# Shaping an antibody against the molybdopterin synthase sulfur carrier subunit

A glutamate on a helix, surrounded by heavy-chain loops, is the landmark of this antibody's site on the molybdopterin synthase sulfur carrier subunit from Rhabditina. All structures and binding changes described here come from computational prediction, with none measured in the lab.

Target sequence: MATPVEIRVRFFGKARELMACEETRATIPNTMSYQELKNLIFHELYIDLESIESACILAVDHTYLSDHSTVSLRPYSEVAIIPPLSGG

Starting antibody Fv: VH: EVQLVQSGPEVKKPGASIKVSCRASGYTFTSGSMTWVRQAPGQGLEWMGWIIPRFGLTNSAQKFQGRVTMTTDTSTSTAYMEVRSLRSDDTAVYYCARRSSSKESSSPFQYWGQGTLVTVSS VL: DIVMTQSPLSLPVTLGQPASISCRSSRGSLDDDVISNLNWFQQRPGQSPRRLIHNVLPDRSGVPDRFSGSGSRTDFTLKISRVEAEDVGVYYCMQTHFQLITFGQGTKVEIK

Structure prediction before any mutation:
Amino acid sequence: MATPVEIRVRFFGKARELMACEETRATIPNTMSYQELKNLIFHELYIDLESIESACILAVDHTYLSDHSTVSLRPYSEVAIIPPLSGG
Amino acid sequence: EVQLVQSGPEVKKPGASIKVSCRASGYTFTSGSMTWVRQAPGQGLEWMGWIIPRFGLTNSAQKFQGRVTMTTDTSTSTAYMEVRSLRSDDTAVYYCARRSSSKESSSPFQYWGQGTLVTVSS
Amino acid sequence: DIVMTQSPLSLPVTLGQPASISCRSSRGSLDDDVISNLNWFQQRPGQSPRRLIHNVLPDRSGVPDRFSGSGSRTDFTLKISRVEAEDVGVYYCMQTHFQLITFGQGTKVEIK
């Protein structure tokens, strides 16, 4: 049973352009797998970003996540949505 | 096949509450979200909120915050929506609709319940 | 928050003729690629809504070819190439942004 926490979501590059926004807040479970977080971000909360999902890397509090990660969030943790740089 | 079957029509007095159920079948209940939409007589569609059953996460339109509670029972694949402190302008048909969270299944709002008429009158 | 504005709100049509419904979103205008995530729904009298267009594209399952969507950024159009009697009903555009879901006011299509 995961407890909801309010986090900061930041959009970079193409994600920022698609969302027309640099930062927002969301309430999500404080613990989940990396794949669960990707699904929540790209298919539930911010579906405008679905087209770039495969190219994006997620970071929590300035640490990149990997496919094997268990994501742990605290109140006001930063979740960054980072598409690749051009030429990538 | 995906089906959403809602509870039957109800008549309520002002000040009461109503809990509408939506039983889902034909897909993994926890693989997406459930959205609630209402439609007052002669009016358009109005989004009320959604729930993500896997996490118990909800979001509601500001108009309904404080009066609406959305829950699920994963053992019966059923979503519930409760409106408290009913007023006459809450008279509407209430719909549930499925929103897929998976790229392999149906797209958002492809599947709707049949609607539940709730009449609030003195 | 997004405001979705449909035009016209009432559309009398002639069988066999084309019809067109506009939807304008108040969403931002910063990115040319904001053309997806706009959906169109049809609600026949006494029935639940039915999706016709998913992300500006025709829904492939069960939707007649006479329905098509187009548009980009903030301006979108639903077209019916040849109106049939079964097309009577109310049509809604819908967009999701920042977890919020917003419907247009609806356009009532009637045979005149």
């Amino acid at each position: 049973m995961a407890t909801p926490v309010e986090i900061r979501v930041r959009f970079f590059g193409k994600a920022r352009e698609l969302m027309a926004c640099e930062e927002t807040r969301a309430t999500i479970p404080n613990t989940m797998s990396y794949q669960e977080l990707k699904n929540l971000i790209f298919h539930e909360l911010y579906i405008d970003l679905e087209s770039i999902e495969s190219a994006c890397i997620l970071a929590v509090d300035h640490t990149y996540l990997s496919d094997h990660s268990t994501v742990s969030l605290r109140p006001y943790s930063e979740v960054a949505i980072i598409p690749p740089l051009s030429g990538g | 096949e995906v089906q959403l079957v809602q509870s039957g029509p109800e008549v309520k007095k002002p000040g009461a509450s109503i809990k509408v159920s939506c039983r889902a079948s034909g897909y993994t209940f926890t693989s997406g979200s459930m959205t609630w939409v209402r439609q007052a007589p002669g009016q358009g569609l109005e989004w009320m909120g959604w729930i993500i059953p896997r996490f118990g996460l909800t979001n509601s339109a500001q108009k309904f915050q404080g009066r609406v509670t959305m829950t699920t029972d994963t053992s019966t694949s059923t979503a519930y929506m409760e409106v408290r402190s009913l007023r006459s302008d809450d008279t509407a048909v209430y719909y549930c609709a499925r929103r897929s969270s998976s790229k392999e299944s149906s797209s958002p709002f492809q599947y709707w319940g049949q609607g539940t008429l709730v009449t609030v009158s003195s | 928050d997004i405001v979705m504005t449909q035009s016209p709100l009432s559309l009398p049509v002639t069988l066999g003729q084309p019809a067109s419904i506009s939807c304008r979103s108040s969403r931002g205008s910063l990115d040319d690629d904001v053309i997806s995530n706009l959906n169109w729904f049809q609600q026949r009298p006494g029935q639940s809504p039915r999706r016709l267009i998913h992300n500006v594209l025709p829904d492939r399952s069960g939707v007649p070819d006479r329905f098509s969507g187009s548009g980009s950024r903030t301006d979108f159009t639903l077209k019916i190439s040849r109106v049939e009697a079964e097309d009577v009903g109310v049509y809604y555009c819908m967009q999701t942004h920042f977890q919020l879901i917003t419907f247009g006011q609806g356009t009532k299509v009637e045979i005149k």

Residues are numbered sequentially along each chain, and the binder's are labelled heavy or light. The glutamate is target E44. Nearby, heavy CDR-H2 covers target P29 and L40, while light CDR-L3 lies against target F11, M19 and Y46. Each round mutates the running best and is compared with it.

## Round 1: heavy R99Y

Heavy R99, in CDR-H3, hydrogen-bonds to the backbone of target E44. If the binder is edited by R99Y, it is predicted to bind far less strongly. The mutant cannot be placed reliably, so its contacts are unknown. A rigid aromatic ring probably cannot replace arginine's flexible reach to the backbone. The starting design remains the running best.

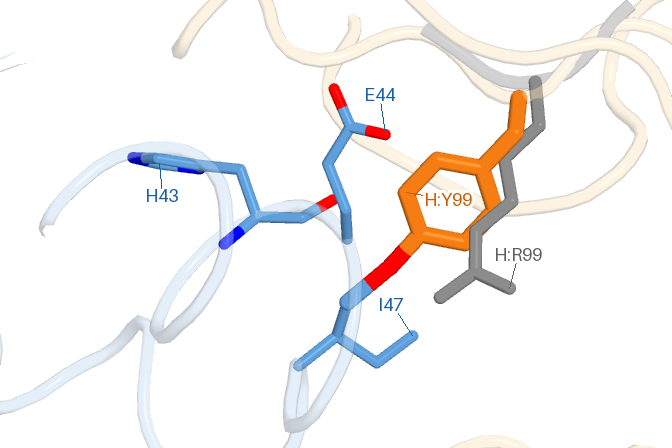
Heavy R99Y near target H43, E44 and I47, with the old side chain gray, the new one orange and target residues blue. Only one of the repeated predictions is pictured each time, with dashes for its possible hydrogen bonds; the text goes by what most predictions agree on, which may be fewer bonds.

## Round 2: heavy S33G

Heavy S33, in CDR-H1, hydrogen-bonds to target E44. Following S33G, the binder is predicted to bind more strongly. Glycine makes the bond through its backbone, and heavy F55 gains contact with target L40, although a few light-chain contacts lapse. Removing the side chain may let the glutamate settle against the loop. The mutation is kept.

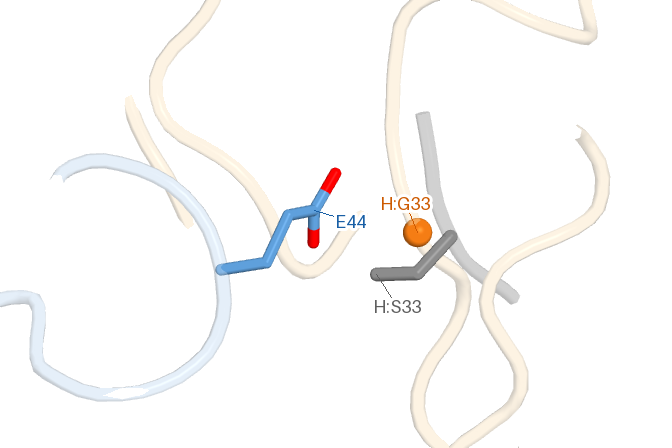
Heavy S33G beside target E44.

## Round 3: light H97Y + F98L

In CDR-L3, light H97 grazes target M19, while light F98 rests on target F11, M19, C21, T24 and Y46. Once H97Y + F98L is in the sequence, predicted affinity is higher. Leucine covers the same patch, and tyrosine brushes target M19, A20 and C21. The smaller leucine may fit more comfortably, but neither mutation can take sole credit. Both carry forward.

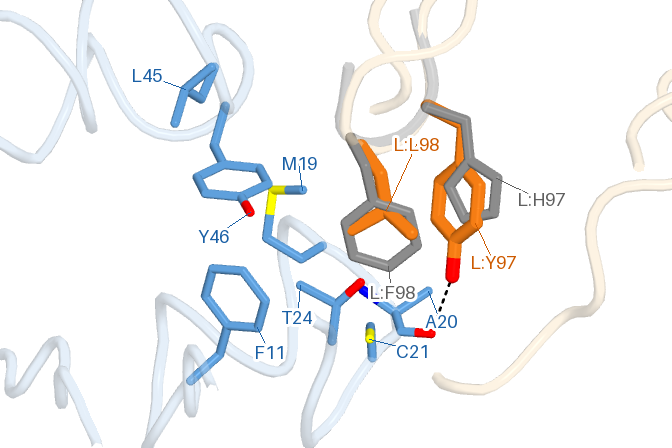
Light H97Y + F98L among target F11, M19, A20, C21, T24 and Y46.

## Round 4: heavy L57S

Heavy L57, in CDR-H2, sits against target I28, P29 and L40. If the binder is edited by L57S, it is expected to bind less strongly. Serine only skims target P29, probably being too short and polar to cover this hydrophobic surface. Leucine stays.

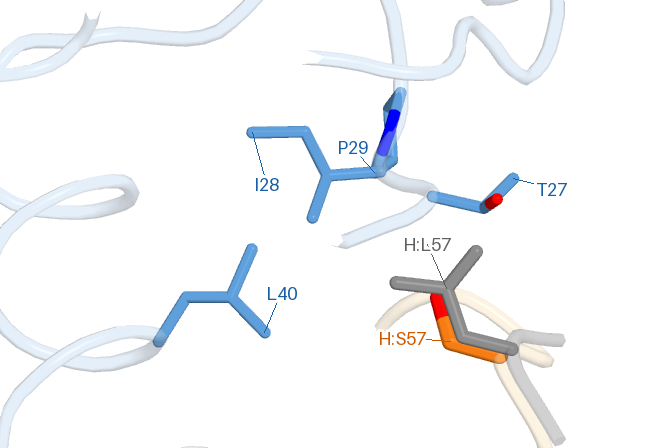
Heavy L57S with target T27, I28, P29 and L40.

## Round 5: heavy L57T

The same leucine, spanning target I28, P29 and L40, now becomes threonine. Following L57T, modelled binding is weaker. Threonine makes only glancing contact with target T27 and P29, and new polar contacts in the light chain do not compensate. Like serine, it seems to lack the reach for target I28 and L40, and it is discarded.

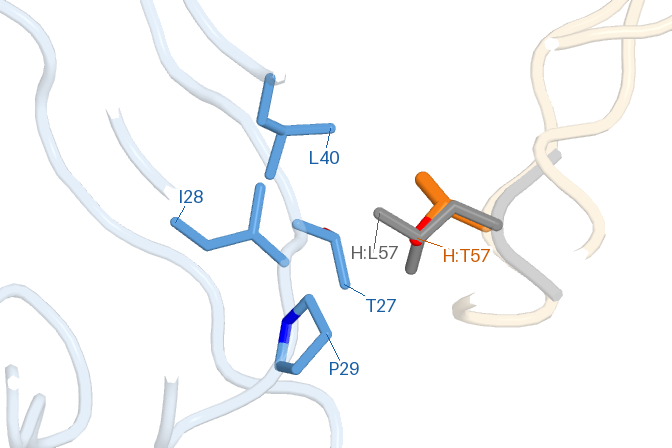
Heavy L57T with target T27, I28, P29 and L40.

## Round 6: light L30D + Y97H

Light L30, in CDR-L1, barely reaches target A20, and light Y97 brushes target M19, A20 and C21. Once L30D + Y97H is in the sequence, predicted affinity is about unchanged. Aspartate finds no lasting partner, while histidine hydrogen-bonds to the backbone of target M19. The tyrosine thus looks dispensable, hinting that leucine mattered more in round 3. Neither mutation is kept.

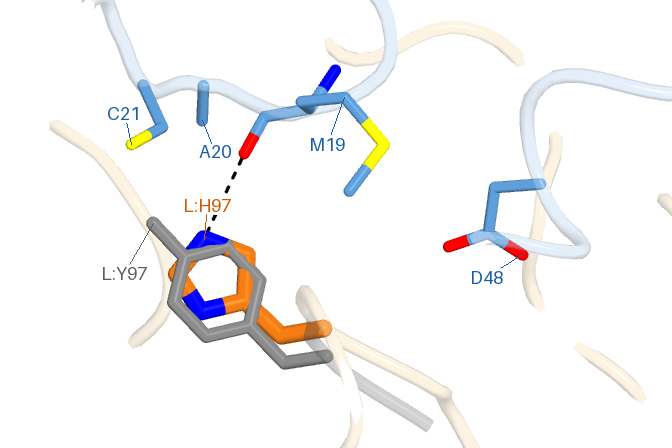
Light Y97H near target M19, A20, C21 and D48.

## Round 7: heavy S31T

Heavy S31, in CDR-H1, makes marginal contact with target E44. With S31T, the binder is predicted to bind about as strongly. Threonine is equally peripheral, so its extra methyl group apparently has nothing to cover. The running best stands.

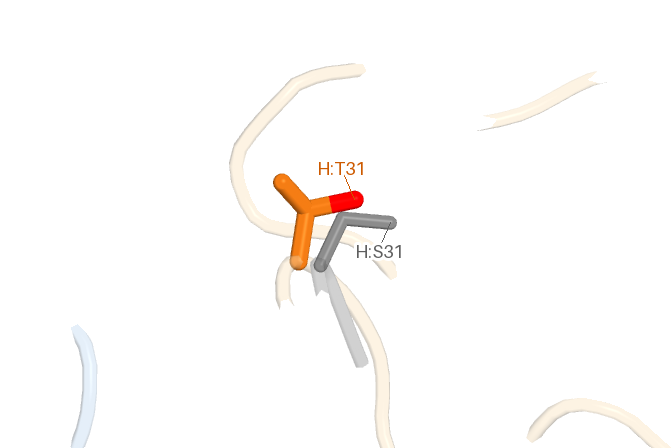
Heavy S31T, with no target residue close enough to draw.

## Round 8: heavy S31G + G33F

Heavy S31 skims target E44, and heavy G33 binds it through the backbone. Following S31G + G33F, computed binding is far weaker. Heavy G31 loses touch, heavy F33 merely grazes the glutamate, and heavy L57 leaves target L40. The ring probably crowds the close approach that glycine allows, though S31G may contribute. Both are dropped.

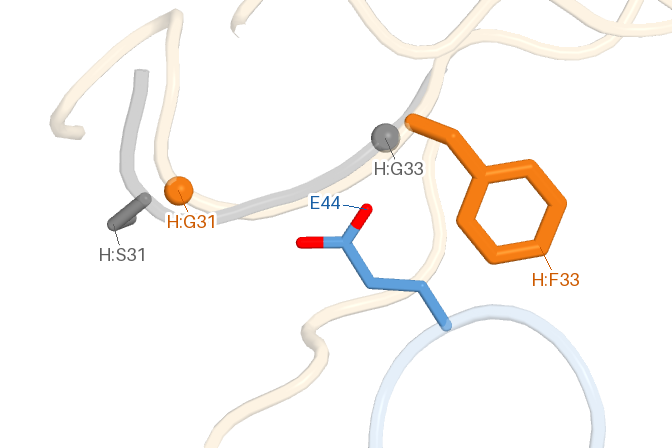
Heavy S31G + G33F beside target E44.

## Round 9: heavy F55L + light L98F

Heavy F55, in CDR-H2, covers target P29, E36 and L40, while light L98 occupies the patch around target F11 and M19. Once F55L + L98F is in the sequence, predicted affinity is far lower. The binder shifts, putting heavy L55 on target L45 and light F98 on target A20. The heavy G33 bond to target E44 and the heavy R54 salt bridge to target E36 both break.

Light F98 suited the original pose earlier, so the lost heavy-chain ring is a plausible cause, although it is not tested alone. The pair is rejected.

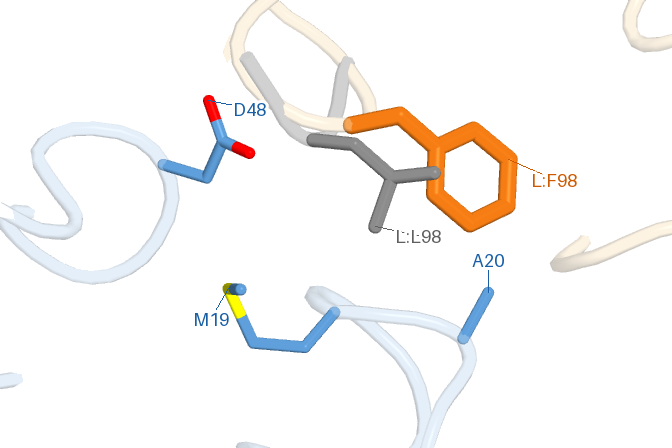
Light L98F near target M19, A20 and D48, with the old binder laid onto the new pose.

## Round 10: heavy L57F

Heavy L57 contacts target I28, P29 and L40. If the binder is edited by L57F, it is expected to bind less strongly. The ring retains target I28 and P29 but misses L40, and added CDR-H3 contacts do not make up the difference. Shape appears to matter here as well as hydrophobicity. Leucine is retained.

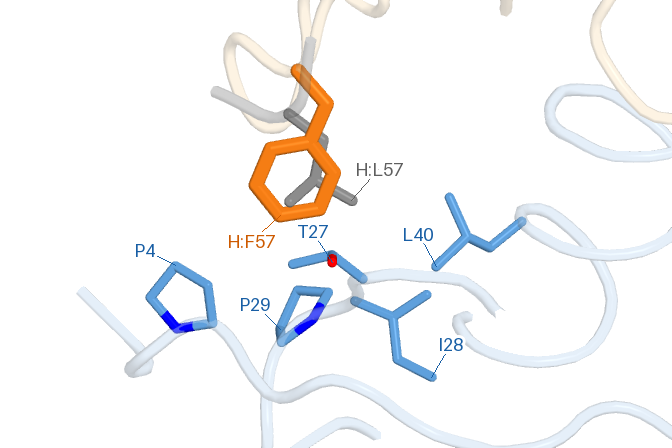
Heavy L57F with target P4, T27, I28, P29 and L40.

## Round 11: heavy R54K + F55Y

Heavy R54 forms a salt bridge with target E36, and heavy F55 lies on target P29, E36 and L40. Following R54K + F55Y, the binder is predicted to bind more strongly. Lysine keeps the salt bridge and tyrosine stays on target P29 and L40, while heavy L57 releases P29. Charge and ring are both preserved, but the contacts do not explain the gain. The pair joins the running best.

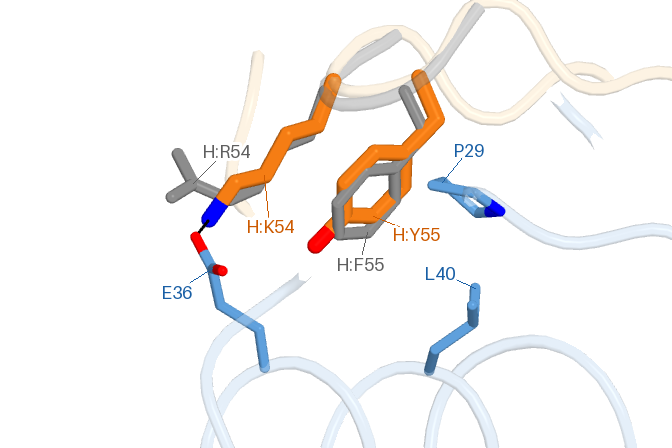
Heavy R54K + F55Y with target P29, E36 and L40.

## Round 12: light T96R + L98M

Light T96, in CDR-L3, touches target I47 and hydrogen-bonds to target D48. Light L98 covers target F11, M19, C21, T24 and Y46. Once T96R + L98M is in the sequence, modelled affinity is far lower. Arginine keeps target I47 but trades D48 for the backbone of E44, which loses its bond to heavy G33. Methionine misses target F11. The long arginine may disturb the arrangement around the glutamate, though either mutation could be responsible. Neither is kept.

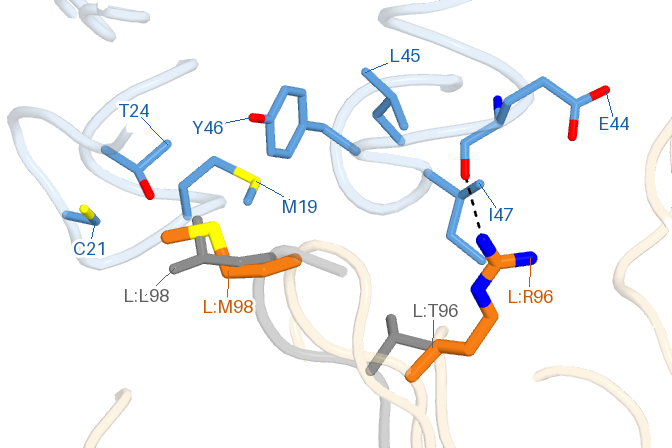
Light T96R + L98M with target M19, C21, T24, E44, Y46 and I47.

## Round 13: heavy S101E + P108V

In CDR-H3, heavy S101 grazes target H43 and heavy P108 rests on target I47. With S101E + P108V, the binder is predicted to bind about as strongly. Neither replacement holds a steady contact, suggesting that the old contacts contribute little. The running best is unchanged.

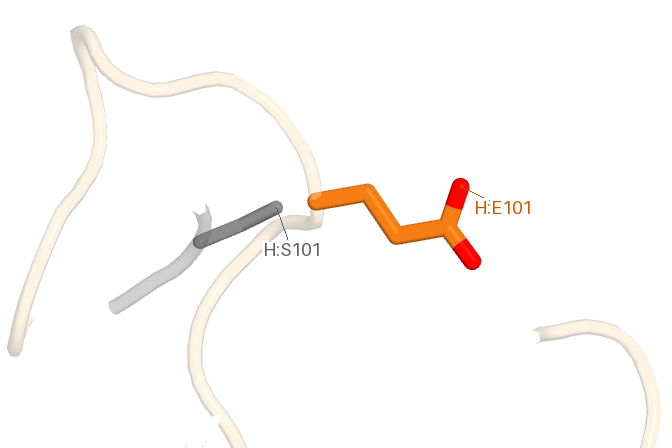
Heavy S101E, with no target residue near enough to show.

## Round 14: light I101L

Light I101, in CDR-L3, has no persistent target contact. Following I101L, computed binding is about as strong as before. Leucine also stays clear of the target, so this conservative exchange probably goes unfelt at the interface. It is not adopted.

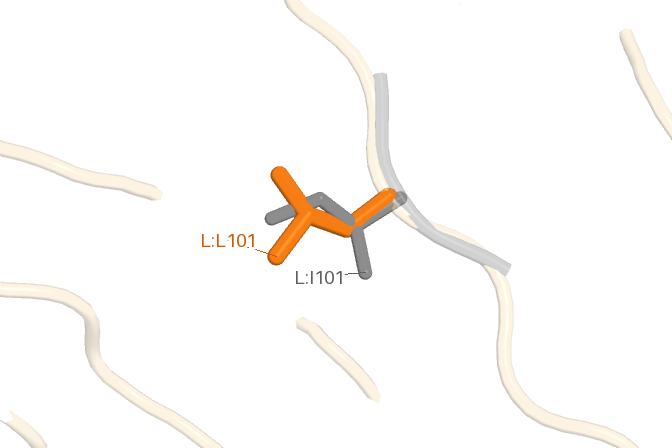
Light I101L, with no target residue within drawing range.

## Round 15: heavy L57F + light S29G

Heavy L57 now rests on target I28 and L40, and light S29, in CDR-L1, brushes target E17. Once L57F + S29G is in the sequence, predicted affinity is lower. Glycine loses contact, and phenylalanine spreads across target P4, T27, I28 and P29 but again misses L40. Every replacement of heavy L57 loses that contact, suggesting that it matters more than broad coverage. Both mutations are dropped.

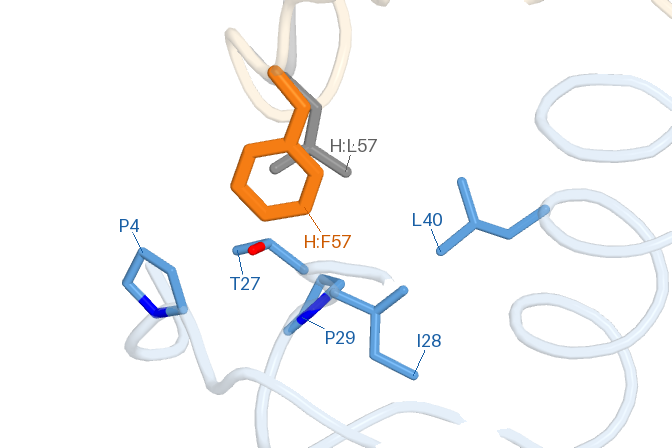
Heavy L57F against target P4, T27, I28, P29 and L40.

## Round 16: heavy S31E + S105A

Heavy S31 skims target E44, and heavy S105, in CDR-H3, skims target E50. If the binder is edited by S31E + S105A, it is expected to bind about as strongly. Both contacts remain faint, and the added negative charge is perhaps too exposed to solvent to matter. The running best stands.

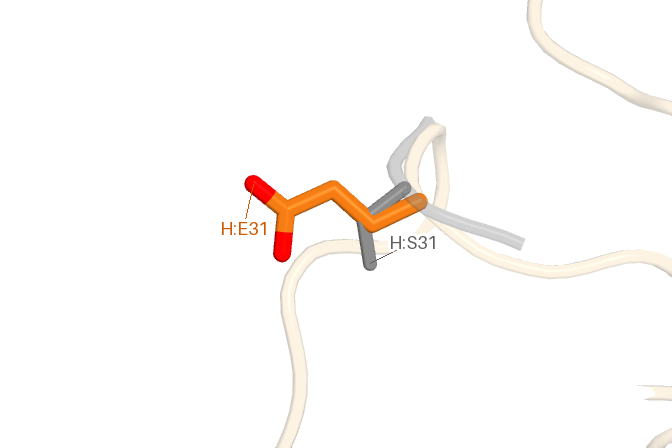
Heavy S31E, with no target residue close enough to appear.

## Round 17: light S36G + Y97K

Light S36, in CDR-L1, makes no steady contact, while light Y97 lightly touches target M19, A20, C21 and D48. Following S36G + Y97K, the binder is predicted to bind more strongly. Lysine forms a salt bridge with target D48, hydrogen-bonds to the backbone of target L18 and lies along M19. Glycine stays off the target, but light S29 and L30 gain hydrogen bonds to target E17. Lysine's charge plausibly suits this acidic region, and glycine may help CDR-L1 resettle, though their effects cannot be separated. Both are kept.

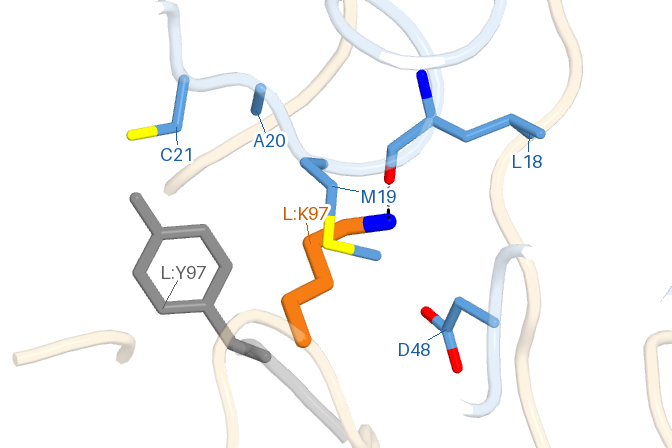
Light Y97K with target L18, M19, A20, C21 and D48.

## What the target asks of a binder

The best design overall comes from round 17 and carries heavy S33G + R54K + F55Y and light S36G + H97K + F98L. Its interface is modelled with confidence, and its predicted binding is far stronger than that of the start.

Final antibody Fv: VH: EVQLVQSGPEVKKPGASIKVSCRASGYTFTSGGMTWVRQAPGQGLEWMGWIIPKYGLTNSAQKFQGRVTMTTDTSTSTAYMEVRSLRSDDTAVYYCARRSSSKESSSPFQYWGQGTLVTVSS VL: DIVMTQSPLSLPVTLGQPASISCRSSRGSLDDDVIGNLNWFQQRPGQSPRRLIHNVLPDRSGVPDRFSGSGSRTDFTLKISRVEAEDVGVYYCMQTKLQLITFGQGTKVEIK

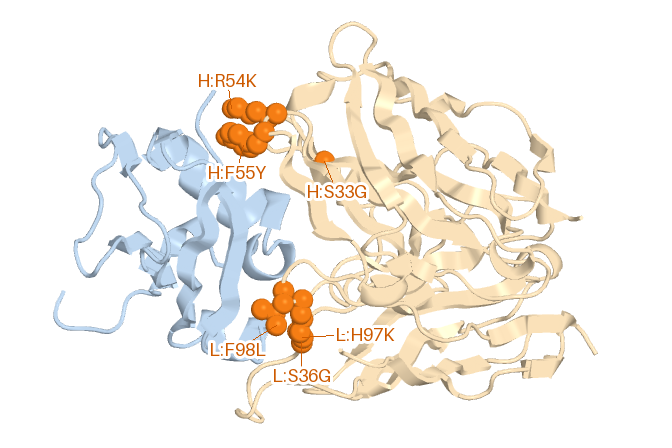
The final complex, with the target pale blue, the binder pale orange and side chains that differ from the start as orange spheres.

The predictions favor a close, polar setting for target E44, with glycine at heavy 33 and arginine at heavy 99. On the surface formed by target I28, P29 and L40, they favor an aromatic ring at heavy 55 and leucine at heavy 57, with a positive side chain at heavy 54 facing target E36.

On the light-chain side, they favor leucine at 98 against target F11, M19 and C21, and threonine at 96 with lysine at 97 beside target D48. The peripheral heavy 31 tolerates threonine or glutamate with little predicted change.

The predictions disfavor tyrosine at heavy 99 and short polar residues or phenylalanine at heavy 57. On evidence from paired mutations only, they also argue against bulk at heavy 33, losing the ring at heavy 55, and combining arginine at light 96 with methionine at light 98.